# Mutating a nanobody against a RelE/StbE family toxin

An arginine on a helix gives a positive charge to the binding site of this target, a type II toxin-antitoxin mRNA interferase of the RelE/StbE family from Bacteroidota. The binder is a 123-residue nanobody (VHH). All structures and binding effects described here are computed, not measured.

Target sequence: MHMYSIEFTRNALKSLKKIDLVYQRLIIEKIEALQINPHESGNVKALKGVSGYYRLRVADYRVIYELNNNMLVILIIDINHRKDVYR

Starting nanobody: QVQLQESGGGLVQPGGSLRLSCAASGFIFSMFAMGWVRQAPGEGREWVSAIRARTGETYYADSVKGRFTIARDNVKNTLYLLMDSLKSDDTAVYYCARALTFNPDSLDDYYYWGQGTQVTVSS

The two are predicted to dock like this:
């Protein structure tokens, strides 16, 4: 069983901090669950056309991450609200 | 349920030494960068030191370089700050913090904070 480190880009962390605190905690909890199972099928989808990139759904938020299996790192790239995707 | 609990603060004379400890729970300690931040009376918070998760690489603010040593024990889930050659300027509340970013050398890199432990260096 592989265990992954979690890292945020500074932009992703900035986006997280703008979210209501209750959802911040939920998003972090779901992200940390990826350390054991980065491919959990219920809420994770691989991004088409871009190897190594995934989307995790948490309530109305989408978390984009890169999975580096060589270094065992999950890099959180972006966190967006569903409504913000259409702007 | 991330919890960070600092201990080891106290009153010391200038030139003295002190070791701070931070007991961590509620997360996989070895997988996160950790740091120390301090706040002097009436001032803003100041980043002091950090240690990375994977490499164990350490970073220090210029004001403490050569005098302070950050260390971690991933078996005991404990972060340390070894402070030598203490000066009155080091008087502050010291906070243990968990970073979410790769290079945690700024206050903005930290998300979870302890309650702090008081260090007083009397001149």
């Amino acid at each position: 069983m592989h265990m992954y480190s979690i890292e945020f880009t500074r932009n992703a962390l900035k986006s997280l901090k703008k979210i209501d605190l209750v959802y911040q905690r939920l998003i972090i909890e779901k992200i940390e669950a990826l350390q054991i199972n980065p491919h959990e099928s219920g809420n994770v989808k691989a991004l088409k056309g871009v190897s190594g990139y995934y989307r995790l759904r948490v309530a109305d938020y989408r978390v984009i991450y890169e999975l580096n299996n060589n270094m065992l790192v999950i890099l959180i790239i972006d966190i967006n609200h569903r409504k913000d995707v259409y702007r | 349920q991330v919890q960070l609990q600092e201990s080891g603060g106290g009153l010391v004379q200038p030139g003295g030494s002190l070791r701070l400890s931070c007991a961590a729970s509620g997360f996989i300690f070895s997988m996160f960068a950790m740091g120390w931040v301090r706040q002097a009376p009436g001032e803003g918070r100041e980043w002091v030191s950090a240690i990375r998760a994977r490499t164990g690489e350490t970073y220090y603010a210029d004001s403490v370089k050569g005098r302070f040593t950050i260390a971690r024990d991933n078996v005991k889930n404990t972060l340390y700050l070894l402070m030598d050659s203490l000066k009155s300027d080091d008087t502050a509340v010291y906070y243990c913090a968990r970073a979410l970013t790769f290079n945690p050398d700024s206050l903005d890199d930290y998300y979870y904070w302890g309650q702090g432990t008081q260090v007083t260096v009397s001149s």

Numbering is sequential along each chain, with no antibody scheme applied.

At the start, that arginine, target R10, forms salt bridges with D105 and D109 in the binder's CDR3 loop. Binder L100 makes a backbone hydrogen bond with target F8, binder R98 pairs with target E32, and binder Y111 lies against the target's helices. CDR1 covers target M3, S5, I6, E32 and Q35. Each round mutates the best design so far, called the parent sequence, and is compared with it.

## Round 1: F102R/S106Q

For predicted binding, F102R/S106Q is highly beneficial. In CDR3, F102 only rests against E7 on a target strand, whereas arginine keeps that contact and adds a salt bridge. The longer Q106 packs against target R10, which serine hardly reaches. Both better charge matching and extra reach may contribute. The double mutant becomes the parent sequence.

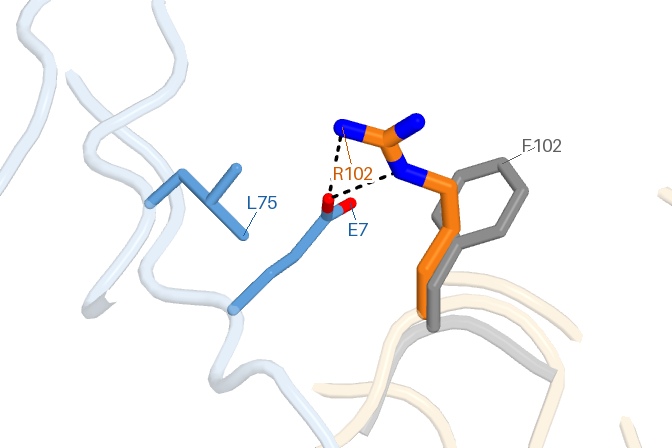
F102R beside target E7 and L75, with the old side chain gray, the new one orange and target residues blue. Only one of the repeated predictions is pictured each time, with dashes for its possible hydrogen bonds; the text follows the consensus of the predictions, so the two can differ.

## Round 2: D109L/Y111D

Once D109L/Y111D is introduced, the nanobody is predicted to bind far more weakly. No reliable complex emerges, so any explanation rests on the old contacts. Leucine cannot replace the salt bridge from D109 to target R10, and aspartate lacks the ring that Y111 lays against target K17, Q24 and I28.

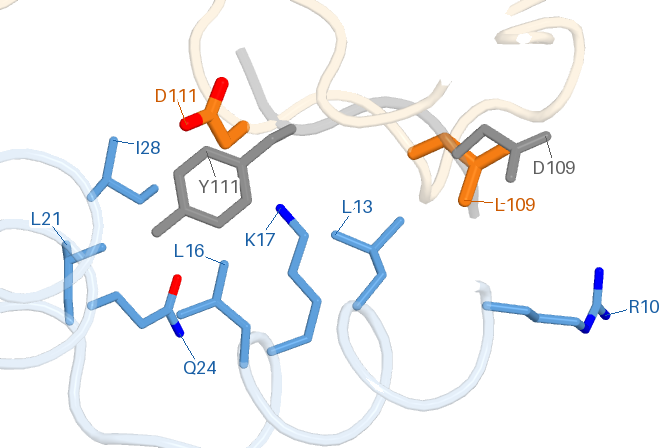
D109L/Y111D among target R10, K17, Q24 and I28.

## Round 3: R102L/Q106N

The computed result for R102L/Q106N is much weaker binding. L102 still touches target E7 but cannot form a salt bridge, and the shorter N106 only grazes target R10. A new contact between binder T101 and target F8 evidently does not compensate.

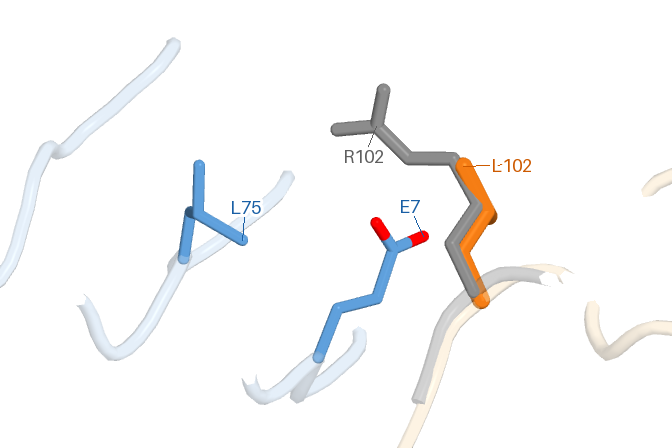
R102L beside target E7 and L75.

## Round 4: F32R/L100R

With F32R/L100R, predicted binding worsens sharply, and the nanobody cannot be placed with confidence. In the parent sequence, F32 of CDR1 touches target I6 and E32, while L100 of CDR3 sits against target F8 and L13. These largely nonpolar surroundings probably offer too little to repay stripping water from charged side chains.

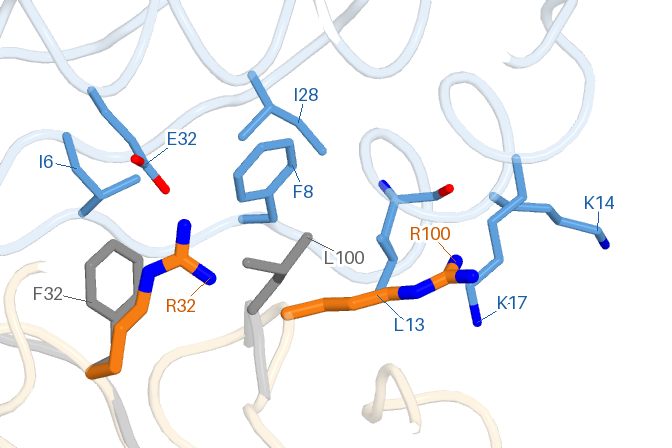
F32R/L100R with target I6, F8, L13 and E32.

## Round 5: P104G

In the model, P104G appears to leave the nanobody better at binding. Neither residue at this CDR3 position makes lasting contact with the target, so the effect is probably indirect: glycine permits backbone shapes that proline forbids. Binder Q106 gains a hydrogen bond to target R10, while binder T101 loses its packing on R10 and N103 its backbone hydrogen bond to it. Binder R54 also stops packing against target S5. P104G is carried forward.

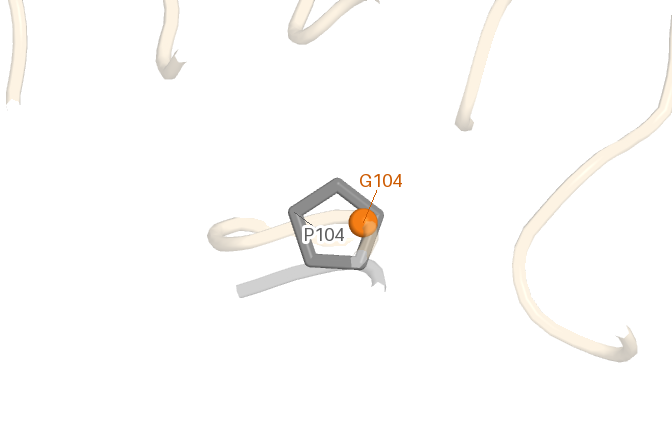
P104G, with no target residue near enough to be drawn.

## Round 6: L100Y/T101N

L100Y/T101N is very harmful to predicted binding and leaves the bound arrangement uncertain. L100 combines a backbone hydrogen bond to target F8 with packing against F8 and L13, and a bulkier tyrosine may disturb both. T101 only brushes the target, but its replacement could also matter.

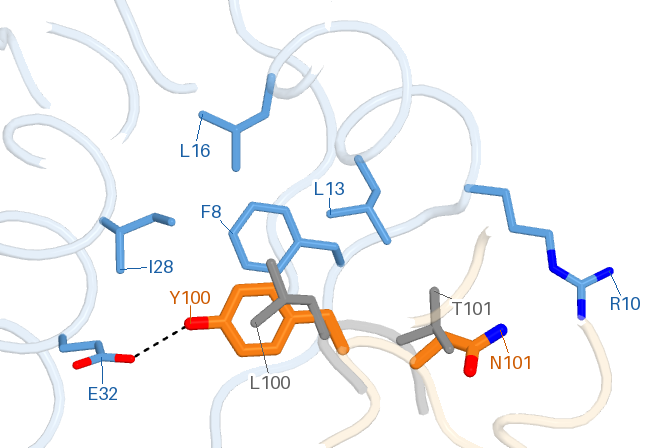
L100Y/T101N near target F8, R10, L13 and L16.

## Round 7: D105G/D109S

Introducing D105G/D109S makes the nanobody a much weaker binder in the model, with no dependable complex. Both CDR3 aspartates form salt bridges with target R10. Glycine and serine are uncharged, so the likely cause is that the arginine loses its acidic partners.

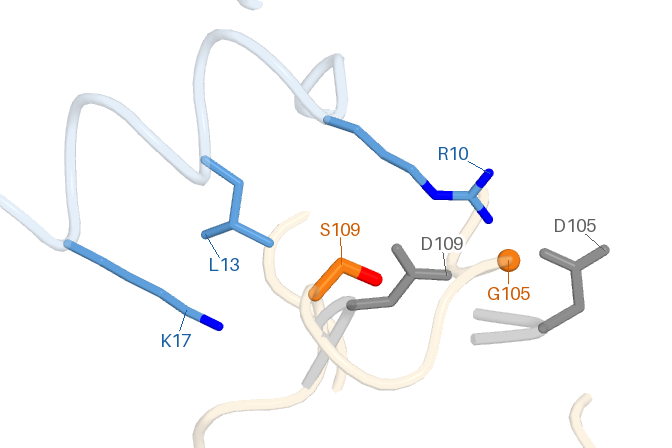
D105G/D109S with target R10, L13 and K17.

## Round 8: D108Y

For D108Y, the computation gives far weaker binding and no trustworthy placement. D108 hydrogen-bonds to target K17 through its backbone, which tyrosine could in principle also do, so the contact alone does not explain the loss. The small acidic side chain may support the shape of CDR3 or suit the nearby positive charges.

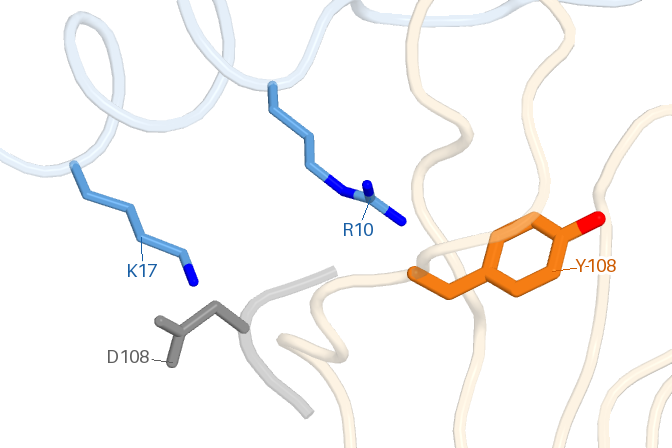
D108Y beside target R10 and K17.

## Round 9: Y111W

With Y111W, modelled binding worsens greatly. Tryptophan keeps the packing against target K17, Q24 and I28 and extends it to L13 and L16. However, the tyrosine's hydrogen bond to Q24 disappears, as does the one from binder Q106 to target R10. Wider nonpolar contact seems a poor exchange for these polar interactions.

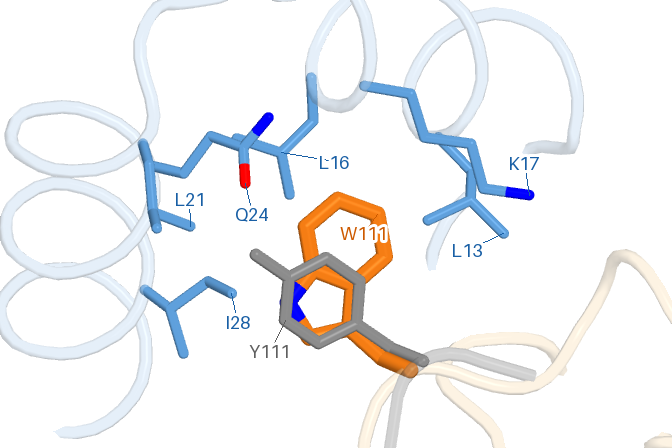
Y111W among target L13, L16, K17, Q24 and I28.

## Round 10: R102F/Q106S

R102F/Q106S appears to leave the modelled nanobody far worse at binding. It undoes round 1, now with G104 present. F102 touches target E7 without a salt bridge, and S106 gives up the glutamine's packing and hydrogen bond with target R10. This supports the value of the R102 and Q106 pair without separating their contributions.

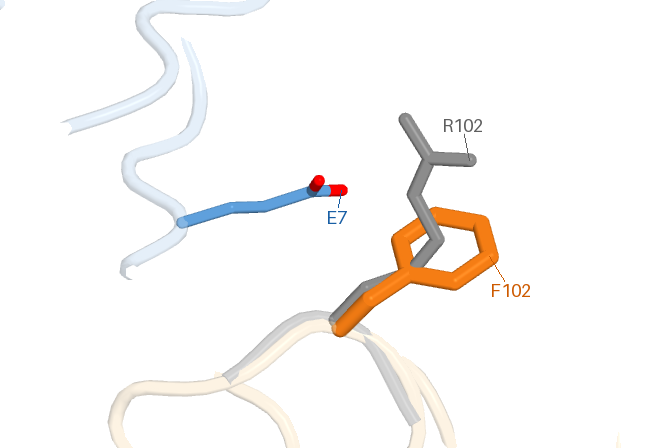
R102F beside target E7.

## Round 11: Y111H

For predicted binding, Y111H is harmful, though less so than Y111W. The smaller ring retains contact with target I28 but loses K17 and Q24, including the hydrogen bond. Elsewhere, binder I28 gains contact with target Q35, and binder M31 loses target M3. Histidine can form hydrogen bonds, but probably lacks the reach needed here.

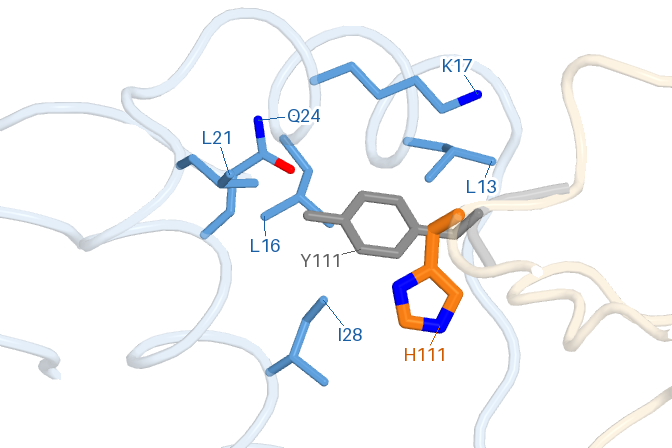
Y111H with target K17, Q24, I28 and neighboring leucines.

## Round 12: Y110R/Y112V

Once Y110R/Y112V is introduced, expected binding is much weaker and the complex is uncertain. These CDR3 tyrosines only skim the target, Y110 at K17 and Y112 at I28, so direct contacts explain little. The mutations may disturb the loop around Y111, or the new arginine may be repelled by target K17.

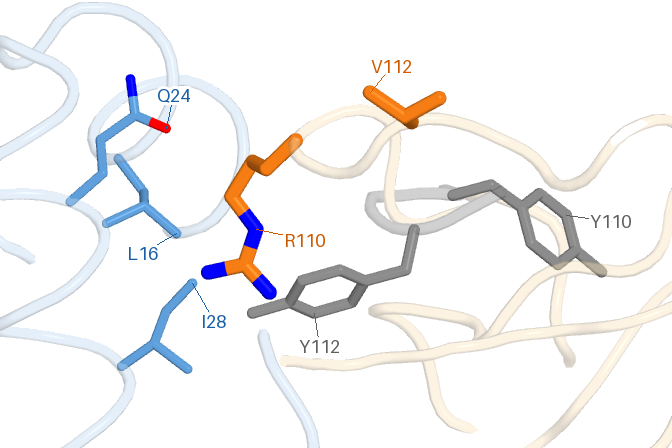
Y110R/Y112V near target L16, Q24 and I28.

## Round 13: R54E/R102E

Computed binding for R54E/R102E is far weaker, with no convincing bound structure. In the parent sequence, R54 of CDR2 hydrogen-bonds to the backbone of target L72, and R102 pairs with target E7. Glutamate cannot donate a hydrogen bond as arginine does, and at position 102 it would face a like charge. Either reversal could be responsible.

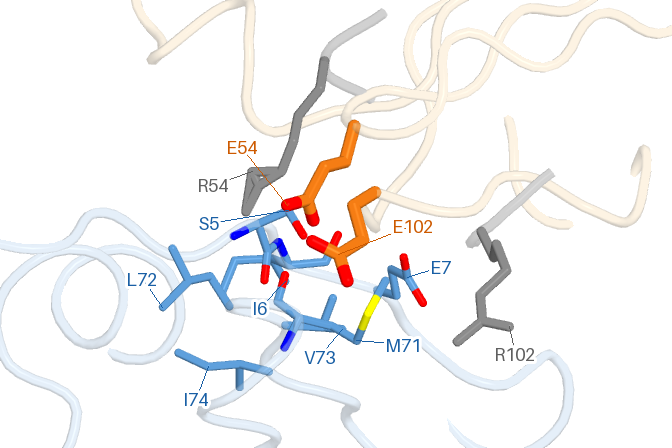
R54E/R102E with target S5, E7, M71 and L72.

## Round 14: D109W

With D109W, predicted binding falls steeply, and no reliable placement is found. This mutation removes a salt bridge to target R10 while leaving binder D105 available. Lost charge is common to the leucine, serine and tryptophan variants at position 109, although the bulk of tryptophan may do additional damage.

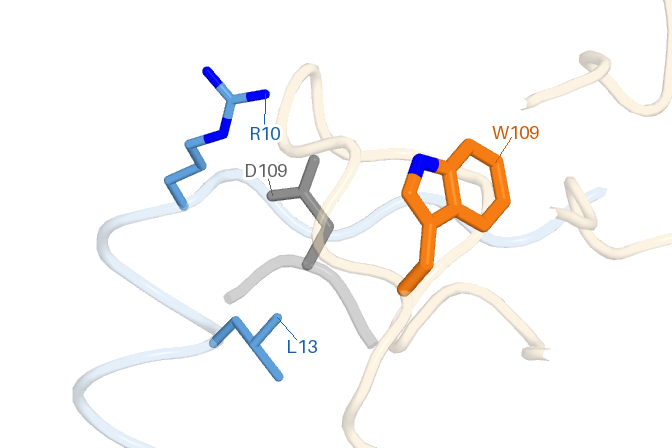
D109W beside target R10 and L13.

## Round 15: D105E/D108Y

In the model, D105E/D108Y leaves the nanobody much worse at binding and its position in doubt. Glutamate preserves the charge that D105 offers target R10, on a longer side chain. Because D108Y, near target K17, is already very damaging alone, this round cannot show whether D105E is tolerated.

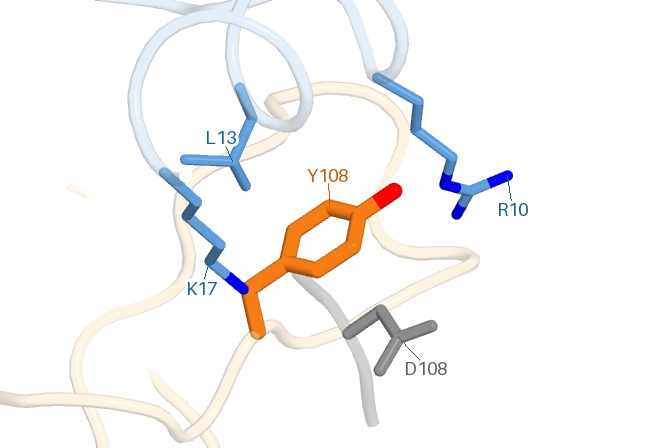
D108Y with target R10, L13 and K17.

## Round 16: M31L/Y112S

M31L/Y112S is beneficial for predicted binding. In CDR1, L31 keeps the methionine's contacts with target M3 and S5 and adds Y4. In CDR3, S112 gives up a glancing contact with target I28. Binder Y111 shifts its packing from target K17 to L16, and binder I28 loses target M3.

Branched leucine may fit the start of the target strand better, or serine may let Y111 settle differently. The result also suggests that losing the Y112 ring does not by itself explain round 12. Both mutations join the parent sequence.

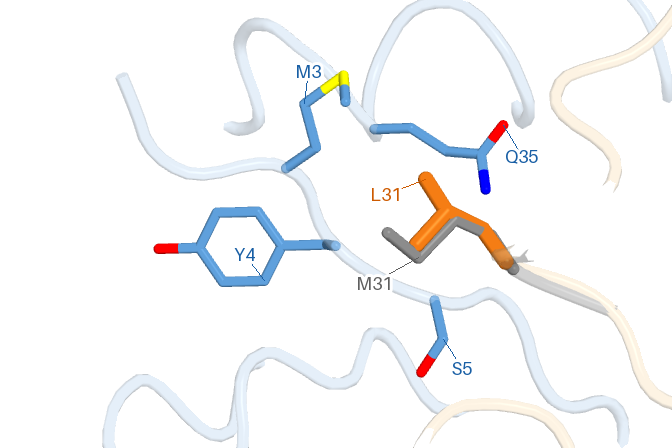
M31L with target M3, Y4, S5 and Q35.

## Round 17: R102I/Y111F

Introducing R102I/Y111F yields a far weaker predicted binder, without a credible complex. Isoleucine cannot form the salt bridge to target E7, and phenylalanine lacks the hydroxyl for a hydrogen bond to target Q24. Both explanations agree with earlier rounds, but neither is isolated here.

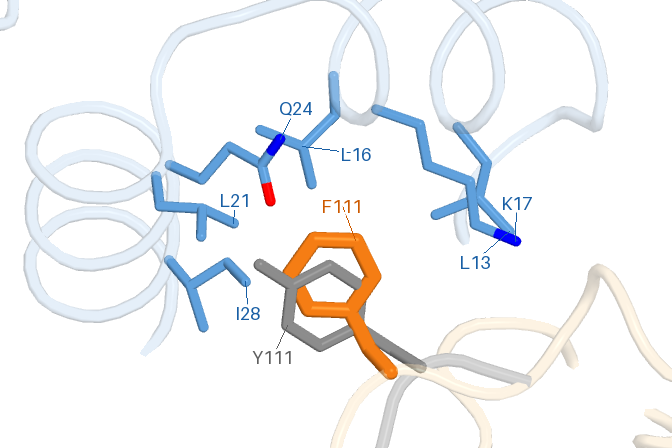
Y111F among target L16, K17, Q24 and I28.

## The design with M31L/F102R/P104G/S106Q/Y112S

The best design combines the mutations of rounds 1, 5 and 16. It is predicted to bind far better than the starting nanobody, and its interface is modelled with confidence.

Final nanobody: QVQLQESGGGLVQPGGSLRLSCAASGFIFSLFAMGWVRQAPGEGREWVSAIRARTGETYYADSVKGRFTIARDNVKNTLYLLMDSLKSDDTAVYYCARALTRNGDQLDDYYSWGQGTQVTVSS

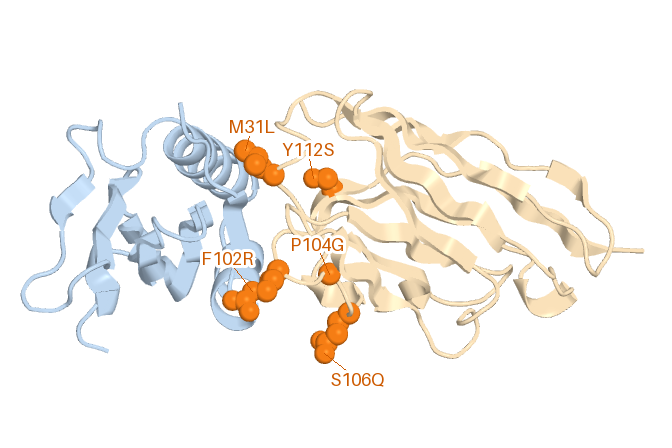
The whole final complex, with the target pale blue, the binder pale orange and the side chains that differ from the start as orange spheres.

## What this target wants from a binder

The predictions favor a CDR3 that matches the target's charges locally. Aspartates at binder positions 105 and 109 meet target R10, with Q106 alongside, while arginines at 102 and 98 meet target E7 and E32. R98 is never varied, so its role rests on the modelled structure alone.

Nonpolar side chains carry much of the remaining interface: binder L31 against target M3, Y4 and S5, binder F32 against target I6, and binder L100 against target F8 and L13. At binder position 111, tyrosine is favored, apparently because it both packs against the helices and hydrogen-bonds to target Q24. The predictions also favor keeping binder D108 near target K17 and binder R54 near the backbone of target M3 and L72, with glycine at 104, away from direct contact.

The changes to avoid are those that remove or reverse the paired charges, put arginines into the nonpolar patch, place bulky aromatics at 108 or 109, or resize the ring at 111. Several of these lessons come from paired mutations, so they apply more firmly to the combinations than to either position alone.